# Substitutions in a nanobody against a predicted Vibrio hydrolase

Target, a predicted hydrolase from Vibrio (possibly a single domain): MVKRPANFHGGTMHKAILFDWGDTLMIDDKTQQGKMRYWDKIQLVNGASETLRKLSSVYPLYVATGAGDSTIKDIHAAFARAEIDVFIKGYFNRQNIPFLKGSSDFYLAISSALGVKPQELCMIGDSLEKDIIPAKQAGLSAIWLNHHRHTPPPQIVAITQLQALENLLL

Starting nanobody, numbered sequentially along the chain: EVQLVESGGGLVQPGGSLTLSCAASGFTISNYNMAWYRQAPGKKRELVAYIFRNGGAKYMKSVKGRFTISRDNAKNSVYLQMNSLRAEDTAVYYCAALDPAYPFNYWGQGTLVTVSS

Modelled complex:
Amino acid sequence: MVKRPANFHGGTMHKAILFDWGDTLMIDDKTQQGKMRYWDKIQLVNGASETLRKLSSVYPLYVATGAGDSTIKDIHAAFARAEIDVFIKGYFNRQNIPFLKGSSDFYLAISSALGVKPQELCMIGDSLEKDIIPAKQAGLSAIWLNHHRHTPPPQIVAITQLQALENLLL
Amino acid sequence: EVQLVESGGGLVQPGGSLTLSCAASGFTISNYNMAWYRQAPGKKRELVAYIFRNGGAKYMKSVKGRFTISRDNAKNSVYLQMNSLRAEDTAVYYCAALDPAYPFNYWGQGTLVTVSS
Repeated sequence: MVKRPANFHGGTMHKAILFDWGDTLMIDDKTQQGKMRYWDKIQLVNGASETLRKLSSVYPLYVATGAGDSTIKDIHAAFARAEIDVFIKGYFNRQNIPFLKGSSDFYLAISSALGVKPQELCMIGDSLEKDIIPAKQAGLSAIWLNHHRHTPPPQIVAITQLQALENLLL
Repeated sequence: EVQLVESGGGLVQPGGSLTLSCAASGFTISNYNMAWYRQAPGKKRELVAYIFRNGGAKYMKSVKGRFTISRDNAKNSVYLQMNSLRAEDTAVYYCAALDPAYPFNYWGQGTLVTVSS
């Protein structure tokens, strides 16, 4: 019942890592309809499985998504189909965080629920508008997964592949 | 056994006031963000007020300034003070303990508030 972030030895600044779902960990295939758990084919973003495995040995990992059609059970089922659910300690969406993901209140509520300071969380996502800017506004660290290699805005930490997280967070 | 038990609902005239209480047992609310939701007949359940672990609060626009959410962690209870009640506030009000790290939230049974002239 009581939820606590895992305590880490070693003095890292972050106590937990948040990942967006679509086009951050799993490919959001626009040709598929309905809940991802029921899609004919589920695909991981390149490097997702190995990156999650390595990071989960050091940090508790959570998913933070704005997906409205999927319940937490649906999200967990999609992750289980991709065999990456074992790396995820918990899932946040509109079912358990009643604020829009594009708002700082979404991230502040997660920080409060985990019992950590906003500065101790890092958000990883592919959307500047929904993932990065609102997380930074809430006081989180944020790393932008810049799939399309756009010029990063000033003050935005960006990567083009998930594997680069090892260099930034380990 | 985890329980949330709401009380304080009833029939009230427009402009009146009510205080709703939510008593928690089987867990300690100090570790939870807490909320009041409401559901009017034929409508979806909607967030009314949200209170963070540290006591900060957020309100839906239509109740801001009229409703106040509070928590008393020592009594393991959450409250909703409802002033200047309107007919559109008529609903079943639910207390919730929101645990975003787990797939389950805890909900009470609800308490009916009827605002009728």

All structures and binding effects were predicted from modelled interfaces, and none was measured.

## Trial 1: N33M+D99W

The predicted verdict on N33M+D99W was reduced binding, so the starting design remained the template, the best design so far. In the binder's CDR1, N33 had hydrogen-bonded to target S112 and the backbone of A109, while D99 in CDR3 had only grazed target N96. The variant could not be placed reliably on the target. Methionine lacks the amide that made those bonds, a plausible cost, although the bulky tryptophan may also have contributed.

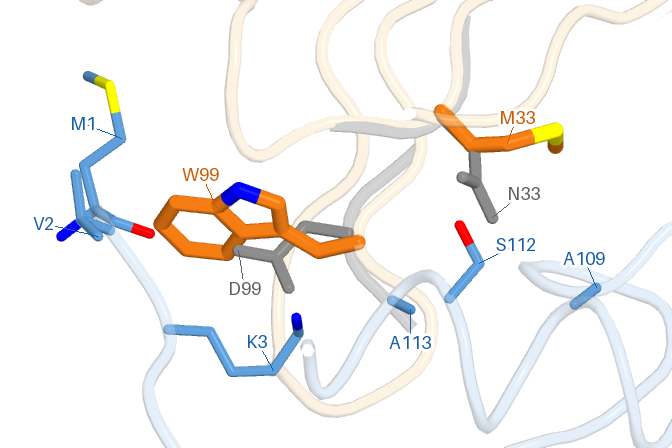
N33M+D99W is overlaid on the template's pose near target A109, S112 and A113, with old side chains gray, new ones orange and target residues blue. Throughout, dashed lines are the polar contacts of just the one model drawn; the discussion ignores those that don't recur across predictions.

## Trial 2: Y32I+N33Q

Introduced into the binder, Y32I+N33Q compromised predicted affinity and was dropped. Binder Y32 had made no consistent target contact, and the variant's binding position was uncertain. Glutamine keeps the amide of N33 but carries it one carbon farther out, perhaps too far for the same hydrogen bonds. Neither substitution could be blamed alone.

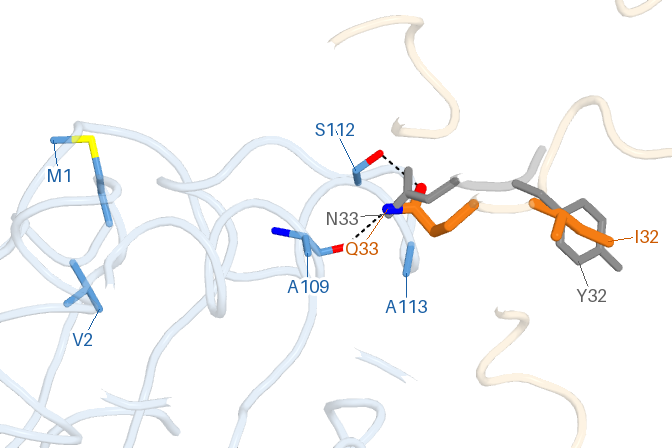
Y32I+N33Q is shown with target A109, S112 and A113.

## Trial 3: F52H+R53N

In silico, F52H+R53N lowered affinity for the target, and the template stood. In CDR2, F52 had rested against target F99, and R53 had hydrogen-bonded with target S112, using backbone atoms on both sides. No dependable complex emerged. A more polar ring may have suited target F99 less well, or the shorter asparagine may have lost the arginine's reach.

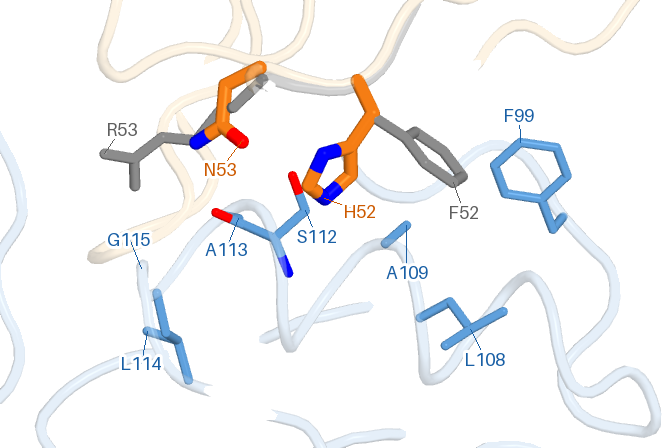
F52H+R53N is overlaid on the template's pose beside target F99, A109 and S112.

## Trial 4: Y32I+K58V

With Y32I+K58V introduced, computed affinity fell, and the pair was discarded. K58 in CDR2 had lain against target F99 and formed a salt bridge with target D105. Valine is short and uncharged, so it could not supply that bridge. This was a possible cause, but the new geometry was unresolved and Y32I may have had its own cost.

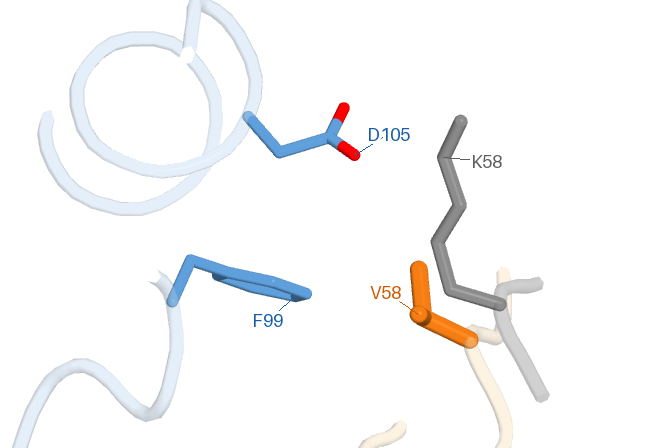
K58V is shown with target F99 and D105.

## Trial 5: Y102E

The modelled verdict on Y102E was essentially unchanged binding, and the template kept its tyrosine. Y102 in CDR3 had only brushed target N96, and glutamate found no lasting partner. The aromatic ring apparently contributed little.

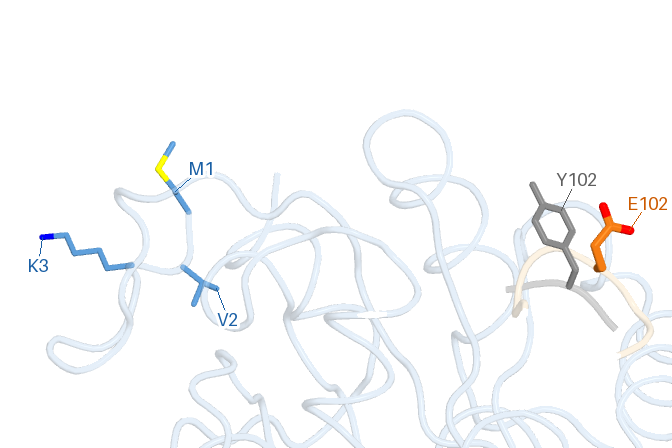
Y102E is shown with target M1, V2 and K3.

## Trial 6: N31D+P100N

N31D+P100N gave a weaker predicted affinity and was not kept. N31 in CDR1 had had no regular partner, whereas P100 in CDR3 had nestled against target F92 and A113. The variant had no trustworthy placement. A polar amide on that nonpolar patch seemed the likelier problem, although the added charge was not tested separately.

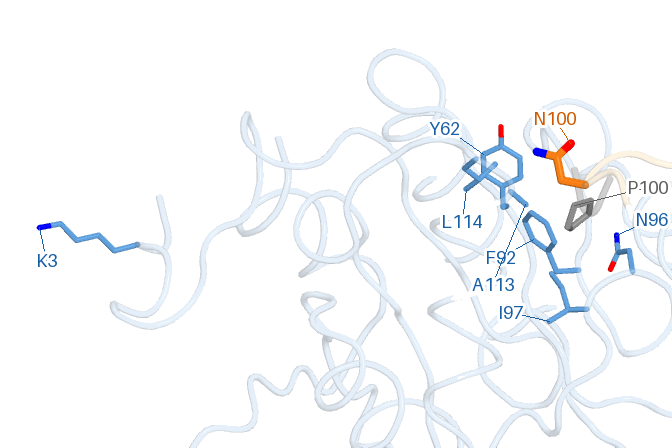
P100N is shown with target Y62, F92 and A113.

## Trial 7: Y32W

Y32W was expected to lower affinity, so the template stayed. Binder Y32 had not engaged the target consistently, and the variant gave no reliable complex, so the contacts did not explain the loss. The tyrosine may have helped to shape CDR1.

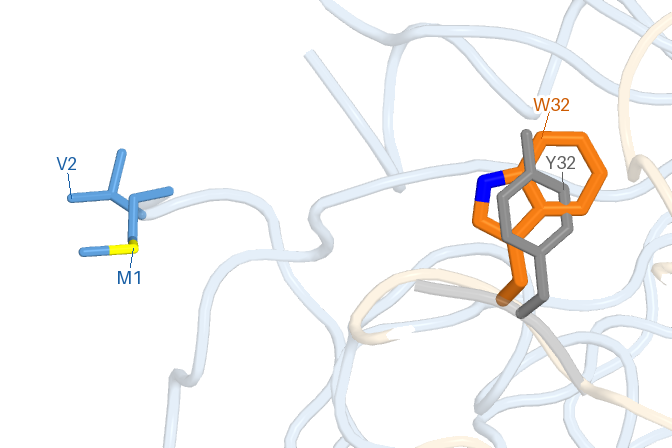
Y32W is shown with target M1 and V2.

## Trial 8: F52Q+Y102Q

With F52Q+Y102Q in place, predicted affinity dropped, and both were set aside. The variant's contacts could not be established. Because binder position 102 had tolerated the similarly shaped glutamate, suspicion fell on F52Q, which removed a hydrophobic partner of target F99.

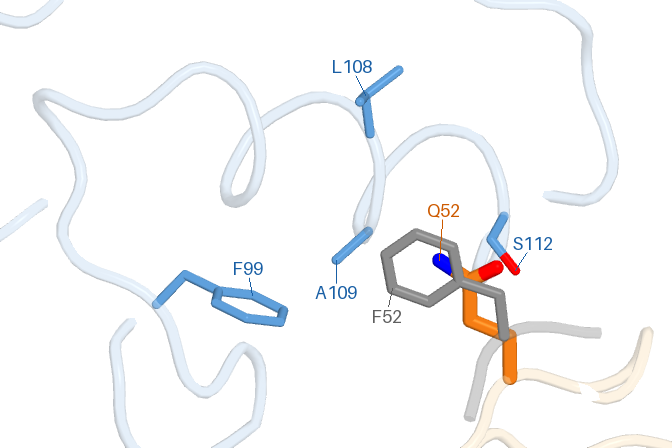
F52Q is shown with target F99, L108, A109 and S112.

## Trial 9: Y102P

The predicted verdict on Y102P was greatly improved binding, and this variant became the template. Tyrosine had skimmed target N96, and proline only skimmed target H76, an exchange too modest to explain the gain. New packing appeared elsewhere: binder R53 met target S112, binder P100 met target G90, and binder F104 met target I72. Proline restricts the backbone, so in this background it may have favored a CDR3 shape that seated its neighbors better.

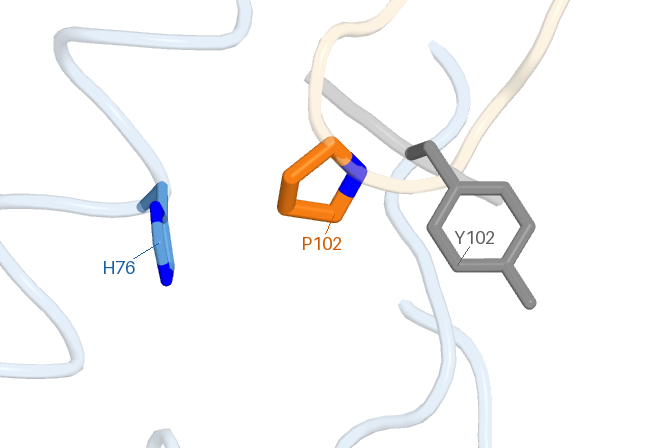
Y102P is shown near target H76, with the old binder overlaid on the new pose.

## Trial 10: D99T+F104G

Introduced together, D99T+F104G improved computed affinity, and both joined the template. Where binder D99 had hardly reached target N96, T99 hydrogen-bonded to it through its own backbone. Binder F104 had leaned on target I72, K73 and H76, while glycine kept just a trace of contact with I72.

Binder P102 now settled against target I72 and H76, and binder P100 reached target Y62, although binder F52 lost target L108. Removing a large ring or a negative charge may have let CDR3 fit more closely, but the two effects were not separated.

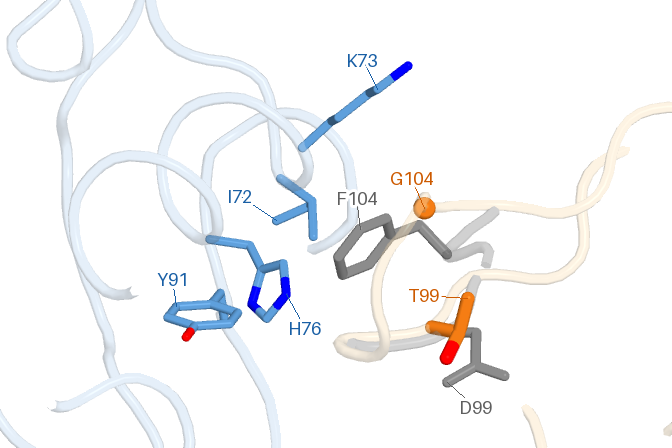
D99T+F104G is shown with target I72, K73, H76 and Y91.

## Trial 11: N33D+L98D

In silico, N33D+L98D lowered affinity sharply and was rejected. Besides making its hydrogen bonds, binder N33 had fitted against target S112 and A113, and L98 in CDR3 had lain against target N96. No credible binding position remained. A charged aspartate side chain cannot donate a hydrogen bond to a backbone carbonyl and is costly to bury, so either substitution could have done harm.

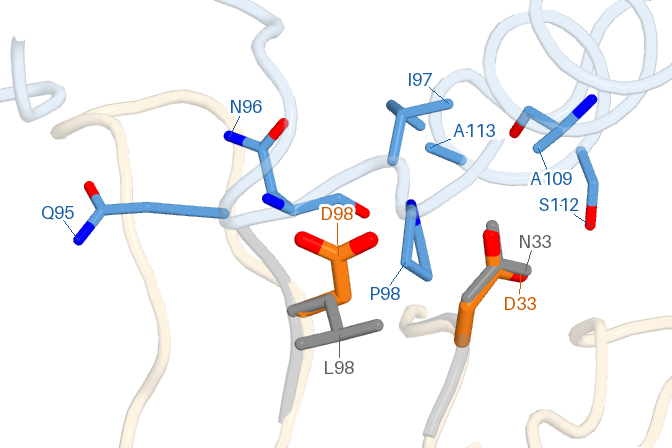
N33D+L98D is overlaid on the template's pose near target N96, A109, S112 and A113.

## Trial 12: Y50N

With Y50N introduced, predicted affinity held about steady, and the template was retained. Y50 in CDR2 had hydrogen-bonded to the backbone of target N96 and covered target P98 and F99. Asparagine kept only the F99 contact, and binder P100 also lost target Y62. The lost interactions apparently added little net benefit.

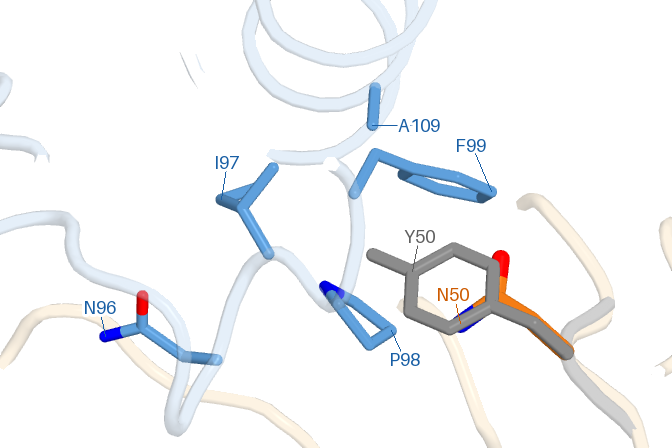
Y50N is shown with target N96, P98 and F99.

## Trial 13: F52L+P102R

The computed verdict on F52L+P102R was roughly unchanged binding, and neither was adopted. Binder L52 kept the phenylalanine's contacts with target A109 and S112 but lost F99. Binder P102 had rested on target I72, H76 and Y91, whereas arginine kept only H76 and added a hydrogen bond to it. Unless opposing effects cancelled, a nonaromatic hydrophobe sufficed at position 52, and the altered CDR3 did not depend on proline at 102.

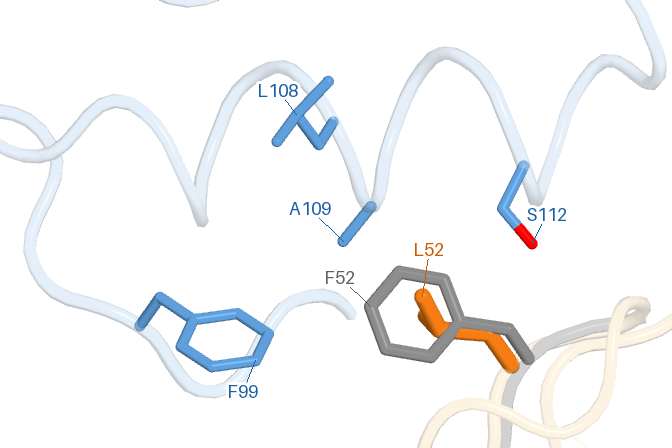
F52L is shown with target F99, L108, A109 and S112.

## Trial 14: N33T

On its own, N33T compromised modelled affinity, so asparagine stayed. Threonine lost the hydrogen bonds to target A109 and S112 and made only glancing contact with A113. Binder Y50 also lost its bond to target N96, and binder F52 left target F99. Binder R53 lost its backbone bond to target S112 while gaining a bond to the backbone of target L114. The shorter, branched side chain evidently could not replace an amide that may also have held CDR2 in position.

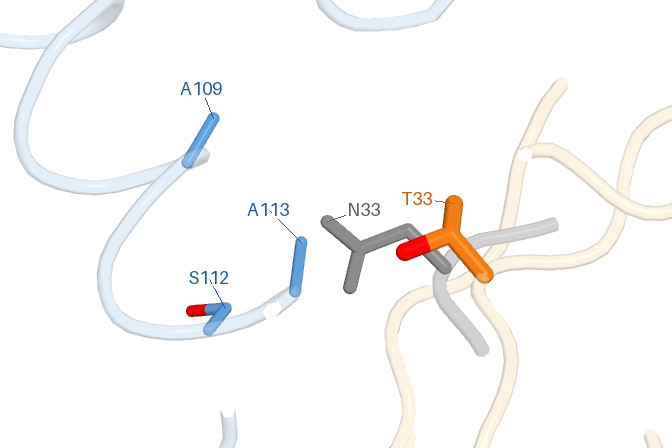
N33T is shown with target A109, S112 and A113.

## Trial 15: G56S+A101I

G56S+A101I was predicted to raise affinity, and the pair entered the template. Position 56 in CDR2 made no persistent contact before or after. In CDR3, A101 had lightly touched target I72, and isoleucine extended that light contact to K89 and G90. Binder F52 regained target L108, while binder P100 lost target Y62. Extra nonpolar surface or a less flexible CDR2 might have helped, but these small shifts did not settle the cause.

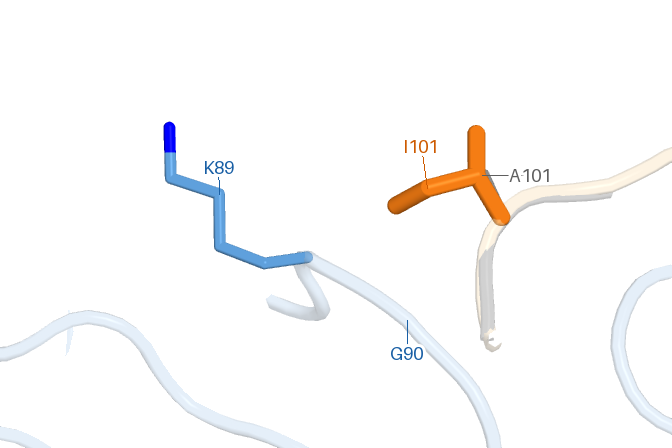
A101I is shown with target K89 and G90.

## Trial 16: I101L

With I101L introduced, computed affinity stayed about level, and the template kept isoleucine. Both isomers grazed target I72, K89 and G90, suggesting that this loose contact was insensitive to where the side chain branched.

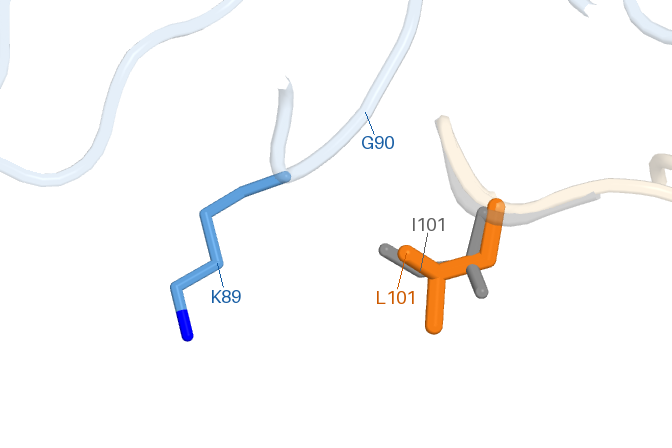
I101L is shown with target K89 and G90.

## Trial 17: L98P+N105I

The predicted verdict on L98P+N105I was greatly reduced binding, and the template stood. Binder L98's packing against target N96 dwindled to a faint touch. N105 in CDR3 had hydrogen-bonded to the backbone of target Q95, whereas isoleucine merely brushed Q95 and N96. Binder P103 gained target G90, but binder N33, Y50 and F52 lost interactions with target A113, N96 and F99, respectively. A loop distorted by proline, the missing amide, or both could have unsettled the interface.

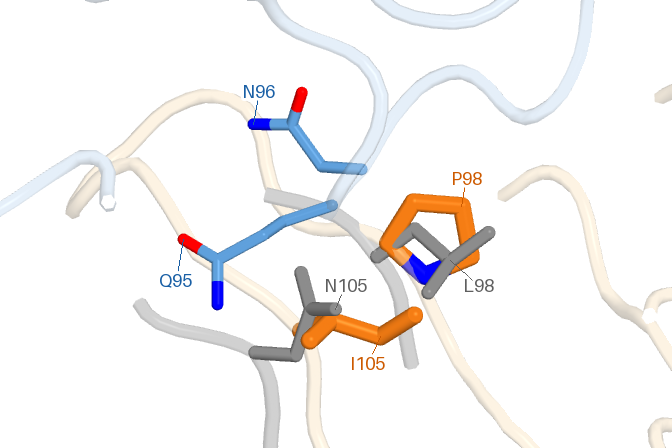
L98P+N105I is shown with target Q95 and N96.

## The final design

The best design carried G56S+D99T+A101I+Y102P+F104G and was predicted to bind far better than the start, with a confidently modelled interface.

Final sequence: EVQLVESGGGLVQPGGSLTLSCAASGFTISNYNMAWYRQAPGKKRELVAYIFRNGSAKYMKSVKGRFTISRDNAKNSVYLQMNSLRAEDTAVYYCAALTPIPPGNYWGQGTLVTVSS

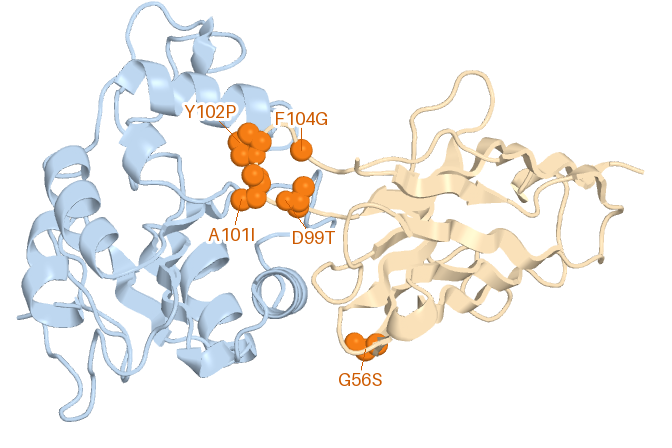
The whole final complex is shown with the target pale blue, the binder pale orange and side chains that differ from the start as orange spheres.

## What this target wants from a binder

The predictions most clearly favored asparagine at binder position 33, bonding to target A109 and S112. In CDR2, they were consistent with a hydrophobic residue at 52, arginine at 53 beside target S112, and lysine at 58 opposite target D105, although that evidence came from paired substitutions. Position 50 tolerated a smaller polar residue.

In CDR3, the predictions appeared to favor fit over bulk. Proline at 102 gave the one gain traceable to a single substitution, while T99 with G104, and I101 with CDR2's S56, helped as pairs. The favored loop also kept L98 against target N96, P100 against target G90, Y91 and F92, and N105 bonded to the backbone of target Q95.

The predictions argued against replacing binder N33 or enlarging Y32. Less directly, they discouraged polar residues at 52 or 100, aspartate or proline at 98, and removing the charge at 58 or the amide at 105.